# Mutating a minibinder against a THUMP domain

The surface this binder covers is an exposed β-strand and the neighboring loops on the THUMP domain of tRNA sulfurtransferase from Aliivibrio salmonicida. The binder, 78 residues long, lays its third strand alongside the target's and rests its first helix beside the pair. All structures and binding outcomes here are computed predictions, not measurements.

Target sequence: NQVLTAVTHTPGIHHTLEVKQTAFADMHDIYEQCLEMNREIIEGKTFCVRVKRRGTHPFTSIELERYVGGGLNQAVESAKVKLKNPDVTVKFEVENEKLNLVIAR

Starting binder sequence: SLSSMEVFRELMRQVRRIARENANKSPSVIDRALQALFREIRQFRRVRDVTSDRDGNRWTIRLTDRDGVVYIAEIELN

The two are predicted to dock like this:
């Protein structure tokens, strides 16, 4: 608790999160948008896909993670899936009809 | 011309600069500087609008492009 308290008293920017919010048609469209945003970032690296899902959809979070992860793995030959301690976590959220793609810095 | 993503990245560079320069002042100083910045950002061809909302020491910045794509950032100061 003291360590966390000390960090929060340091002046300057403490936290940032940047996302691109779009519409989507289906899991394939989500995959295409993820690929466009993340292709360069995952080249030559290990990655995993993490999805948060809120609302009712014709797919589960596991189905979506597998679809997108498999697609990225296939499309980016030099990238490799690694579920534990990957170089890059490709993260996004699907909230009702909105897709929130986390922008890498 | 700059893409919407490029404008958003430049916007956030300036937001972070403003936040750092004014971190020890009233949050309203940052709010006013952001409004001045947003007037400039709205001049970019691909930008439909840019706004912010503040809750305490946390700002949520929203840039909407001409295609309806929304870029959202959250920053927090201590």
């Amino acid at each position: 608790n003291q360590v966390l308290t000390a960090v929060t008293h340091t002046p300057g920017i403490h936290h940032t999160l940047e996302v691109k919010q779009t519409a989507f048609a289906d899991m394939h469209d989500i995959y295409e948008q993820c690929l466009e945003m993340n292709r360069e970032i995952i080249e030559g690296k290990t990655f995993c896909v993490r999805v948060k899902r809120r609302g009712t959809h014709p797919f589960t979070s596991i189905e979506l993670e597998r679809y997108v992860g498999g697609g990225l793995n296939q499309a980016v030959e030099s990238a490799k899936v690694k579920l534990k301690n990957p170089d890059v976590t490709v993260k996004f959220e699907v909230e009702n009809e909105k897709l929130n793609l986390v922008i890498a810095r | 011309s700059l893409s919407s993503m490029e404008v958003f990245r430049e916007l956030m560079r300036q937001v972070r600069r403003i936040a750092r320069e004014n971190a020890n002042k009233s949050p309203s100083v940052i709010d006013r500087a952001l409004q001045a910045l947003f007037r400039e950002i709205r001049q970019f061809r691909r930008v439909r609008d840019v706004t912010s909302d503040r809750d305490g020491n946390r700002w949520t910045i929203r840039l909407t492009d001409r295609d309806g794509v929304v870029y959202i950032a959250e920053i927090e100061l201590n």

Each round mutates the running best, which is initially the starting binder.

## Round 1

In the binder's first helix, M12 packs against target E18, R16 forms a salt bridge with it, and both R16 and A19 touch target I13. Would the M12→F + R16→Y + A19→E variant bind more weakly than the running best, or more strongly?

Prediction: Much more weakly, most likely. The model cannot place the binder reliably. Two aromatic rings may crowd the interface while the salt bridge is lost, but the effects cannot be separated.

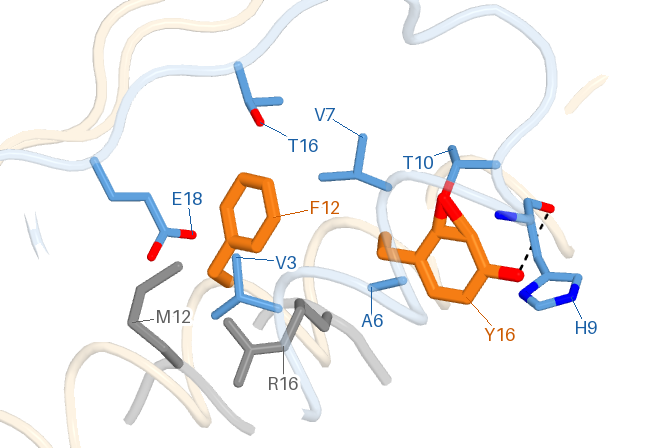
R16→Y and M12→F with target residues including T16 and E18; old side chains are gray, new ones orange and target residues blue. The close-ups each come from a single predicted structure, whose polar contacts are dashed; some don't hold up in repeat predictions, and the text doesn't count them.

## Round 2

Binder R20, in the first helix, grazes target I13. On the third strand, I72 pairs its backbone with target V19 and touches Q21, while E76 pairs with target H14 and H15. Does R20→L + I72→T + E76→S reduce binding?

Prediction: Yes, sharply. No dependable complex emerges. Shrinking two strand side chains might loosen the pairing, though R20→L could also be responsible.

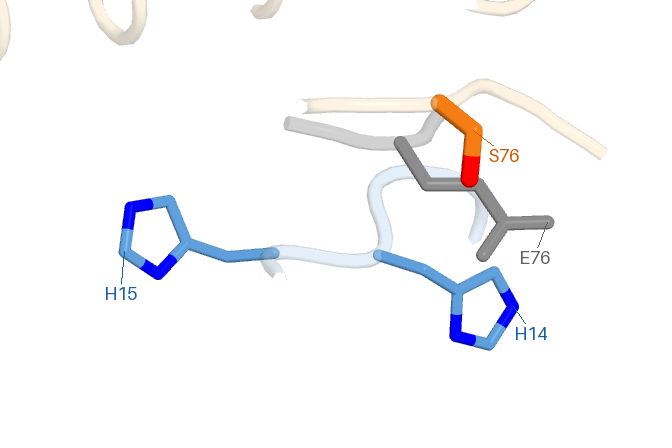
E76→S with target H14 and H15.

## Round 3

Binder F8, in the first helix, lies against target E18 and I103. Does the binder bind better with F8→H?

Prediction: Yes, better. H8 keeps the I103 contact and adds a hydrogen bond to E18. A polar ring probably suits a spot shared by a carboxylate and a hydrophobic side chain. This variant becomes the running best.

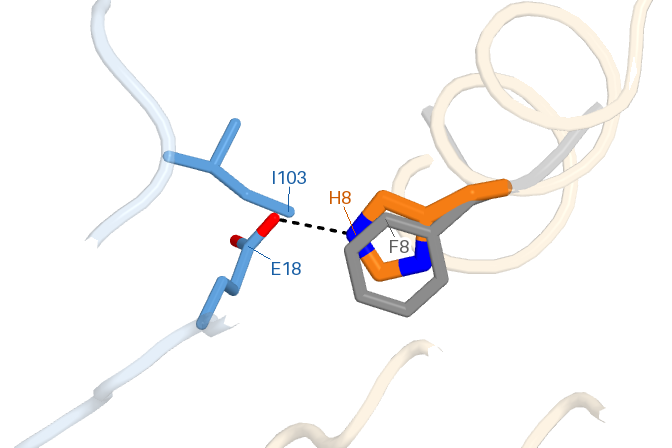
F8→H with target E18 and I103.

## Round 4

Binder M5 and H8 both touch target I103, H8 hydrogen-bonds to target E18, and binder E74 pairs its backbone with target L17. What would you expect from M5→Q + H8→I + E74→L?

Prediction: Expect far weaker binding. The binder's placement becomes uncertain. Isoleucine cannot make histidine's hydrogen bond and glutamine is a more polar neighbor for I103, but no single cause is established.

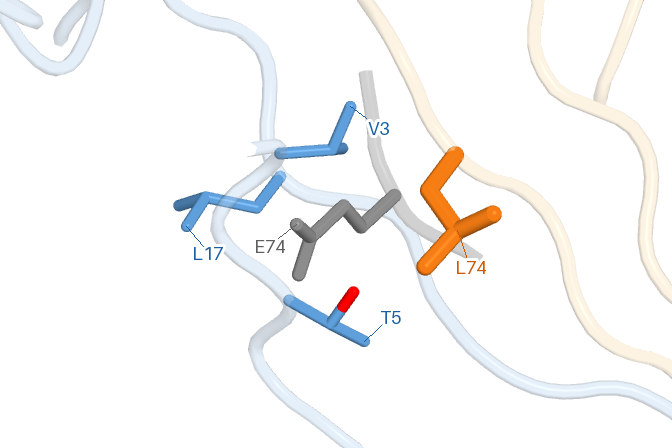
E74→L with target V3, T5 and L17.

## Round 5

Binder E76 makes backbone hydrogen bonds to target H14 and H15. Would the E76→S variant be a stronger or a weaker candidate?

Prediction: Neither; it seems equivalent, and is not kept. S76 retains the H14 bond and loses the one to H15. Glutamate appears dispensable here, so round 2's loss probably involves the other mutations, alone or in combination with this one.

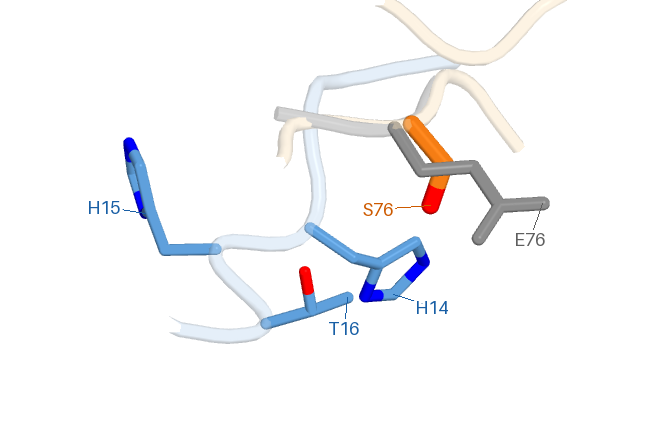
E76→S with target H14, H15 and T16.

## Round 6

Binder R16 touches target I13 and forms a salt bridge with target E18. Would the R16→E variant bind more weakly than the running best, or more strongly?

Prediction: Probably neither; roughly equal. E16 forms a salt bridge with target R105 and hydrogen-bonds to target H15. Nearby contacts shift, and binder H8 leaves target I103. With both charges available on the target, one pairing seems to replace another. R16 stays.

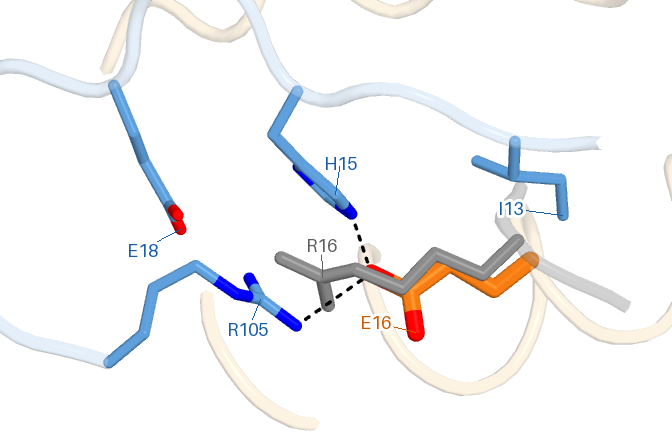
R16→E with target I13, H15, E18 and R105.

## Round 7

Binder E74 meets target L17 through its backbone. Does E74→W reduce binding?

Prediction: No, binding holds. W74 keeps the backbone bond and packs against target L17 and V19, but binder H8 and I75 lose touch with target I103 and I13, respectively. The gains and losses may cancel. E74 stays.

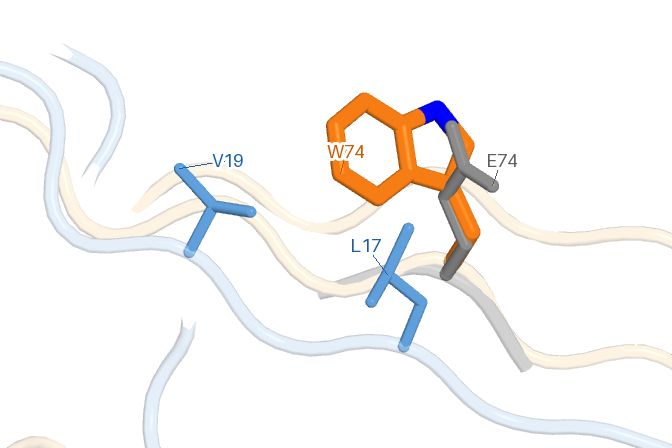
E74→W with target L17 and V19.

## Round 8

Binder I72 pairs with target V19 and leans on target Q21. Does the binder bind better with I72→V?

Prediction: No, about the same. Valine preserves both contacts, probably because it too is hydrophobic, β-branched and well suited to a strand. The running best is unchanged.

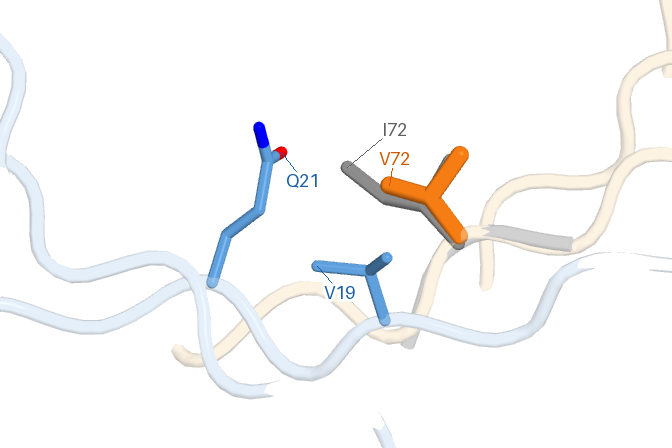
I72→V with target V19 and Q21.

## Round 9

Binder M5 packs against target I103, N24 sits in a loop without lasting target contact, and E74 pairs with target L17. What would you expect from M5→R + N24→D + E74→D?

Prediction: Expect much weaker binding. R5 only brushes target M37 and I103, D24 grazes target P11, and D74 keeps its backbone bond. Binder Y71 gains contact with I103, while H8 and I75 lose their contacts with target I103 and I13. Poorer hydrophobic packing or aspartate's low strand propensity could contribute.

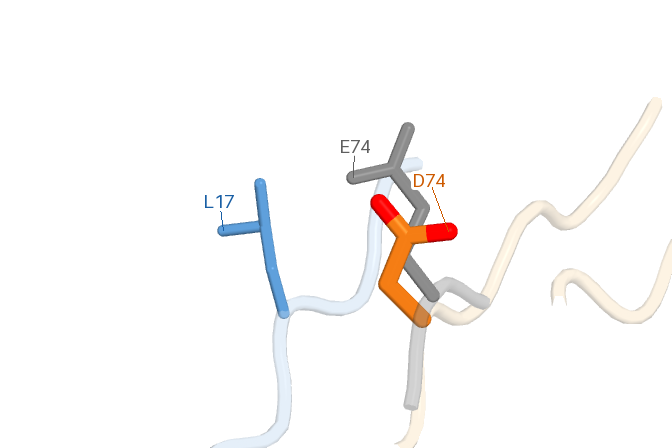
E74→D with target L17.

## Round 10

Binder V70, on the third strand, makes a backbone hydrogen bond to target Q21. Would the V70→Y variant be a stronger or a weaker candidate?

Prediction: Weaker, it seems. Y70 keeps the same bond, so the contacts do not explain the drop. The large ring may simply fit less well.

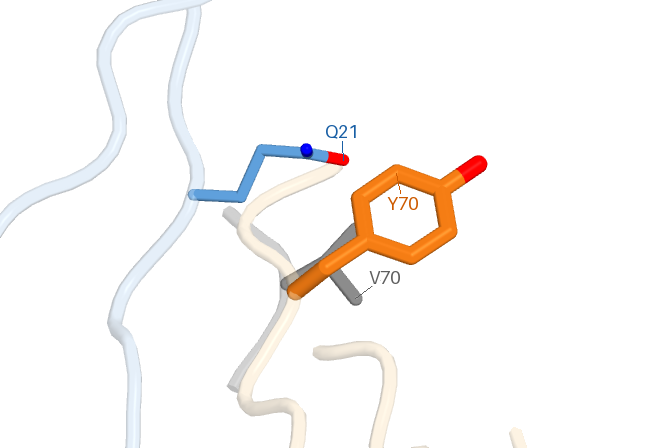
V70→Y with target Q21.

## Round 11

Binder Y71, on the same strand, packs against target K20. Would the Y71→E variant bind more weakly than the running best, or more strongly?

Prediction: Far more weakly, most likely. The model finds no trustworthy arrangement. Although glutamate could attract lysine, the ring's broad packing surface, or its support of the binder's fold, apparently matters more.

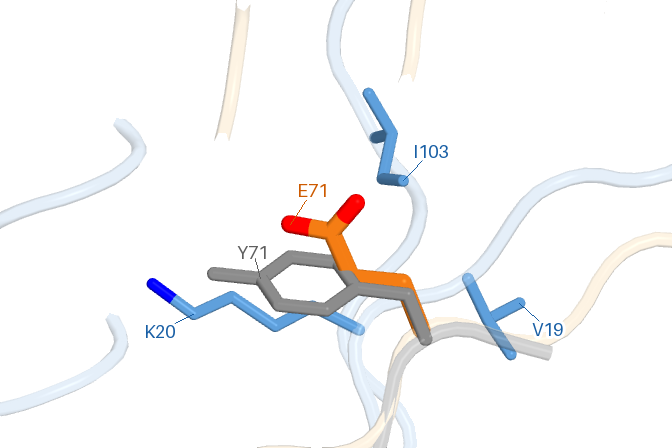
Y71→E with target V19, K20 and I103.

## Round 12

Binder A19 touches target I13, V69 packs against target K20 and T22, and V70 pairs with target Q21. Does A19→M + V69→D + V70→I reduce binding?

Prediction: No, it increases it. D69 keeps valine's packing and adds a salt bridge to K20 and a hydrogen bond to T22. I70 retains the backbone bond, M19 has no lasting target contact, and binder I72 releases Q21. Aspartate's new bonds are a plausible cause, but the credit belongs to the trio, which is carried into the new running best.

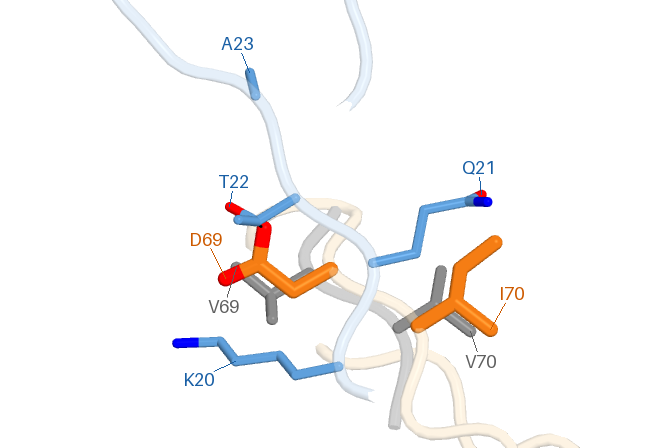
V69→D and V70→I with target K20, Q21, T22 and A23.

## Round 13

Binder H8 hydrogen-bonds to target E18, D69 engages target K20 and T22, and I70 pairs with target Q21. Does the binder bind better with H8→F + D69→V + I70→V?

Prediction: No, far worse. Packing at 8 and 69 persists, but their polar bonds disappear, as does binder E76's bond to target H15. This variant is the starting binder plus M19, so that methionine alone seems unable to account for round 12's gain.

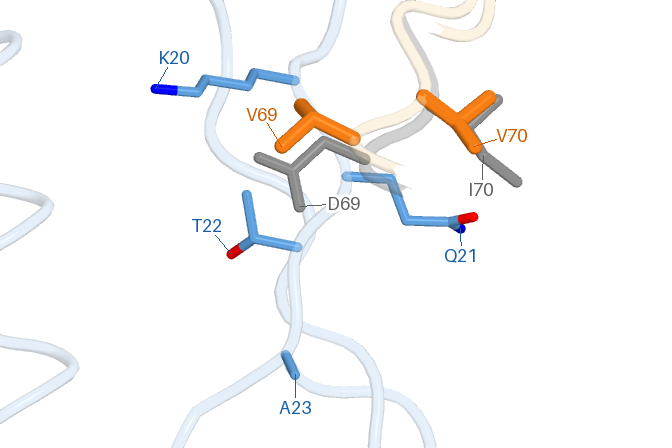
D69→V and I70→V with target K20, Q21, T22 and A23.

## Round 14

Binder D69 bonds to target K20 and T22, and I72 pairs with target V19. The terminal N78 pairs with target G12 and touches target H14. What would you expect from D69→L + I72→S + N78→R?

Prediction: Expect far weaker binding. No reliable binding position is found. Leucine cannot make aspartate's polar bonds and serine may weaken the strand, though the three mutations share the blame.

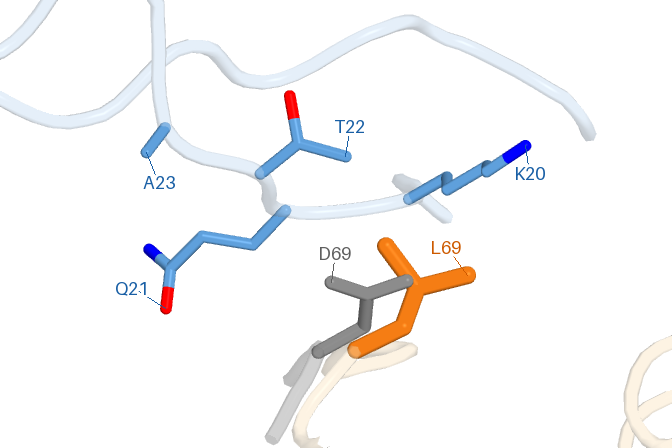
D69→L with target K20, Q21, T22 and A23.

## Round 15

Binder H8 hydrogen-bonds to target E18 and rests on target I103. Would the H8→D variant be a stronger or a weaker candidate?

Prediction: Much weaker, it seems. D8 puts a negative charge beside E18, and both it and binder M5 lose contact with I103. Repulsion and lost packing probably combine, suggesting that polarity alone is not enough here.

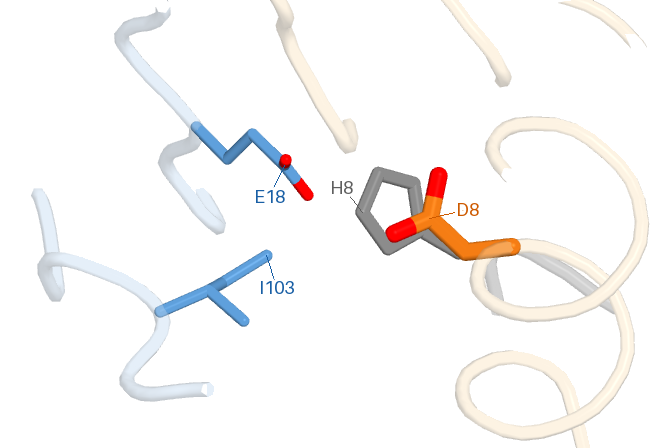
H8→D with target E18 and I103.

## Round 16

Binder E74 pairs its backbone with target L17. Would the E74→K variant bind more weakly than the running best, or more strongly?

Prediction: Probably neither; roughly equal. The backbone bond survives, and binder I72 regains contact with target Q21. As with tryptophan, the side chain seems to matter little. E74 stays.

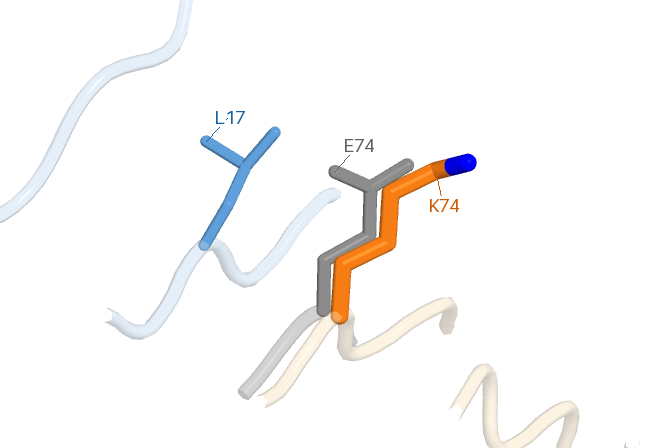
E74→K with target L17.

## What this target wants

The best design overall comes from round 12. It carries F8→H + A19→M + V69→D + V70→I and is predicted to bind far better than the starting binder, with a confidently modelled interface.

Final binder sequence: SLSSMEVHRELMRQVRRIMRENANKSPSVIDRALQALFREIRQFRRVRDVTSDRDGNRWTIRLTDRDGDIYIAEIELN

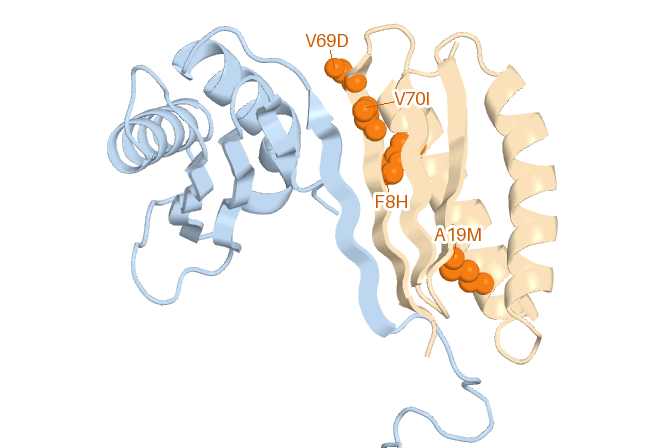
The final complex, with the target pale blue, the binder pale orange and side chains that differ from the start as orange spheres.

The predictions favor a strand whose backbone pairs with the target through binder positions 70, 72, 74, 76 and 78. Along it, they favor tyrosine at 71 against target K20, and isoleucine or valine at 72. Aspartate at 69, bonding to target K20 and T22, and isoleucine at 70 are favored as part of a group. Position 74 tolerates tryptophan or lysine, and 76 tolerates serine.

In the helix, the predictions favor histidine at 8, which both bonds to target E18 and packs against target I103. The methionines at 5 and 12 add packing on I103 and E18, respectively, though neither is tested alone. Position 16 accepts arginine or glutamate, each finding an oppositely charged partner.

The predictions argue against aspartate at 8, glutamate at 71 and, less severely, tyrosine at 70. Trading the polar side chains at 8 and 69 for purely hydrophobic ones also looks unfavorable.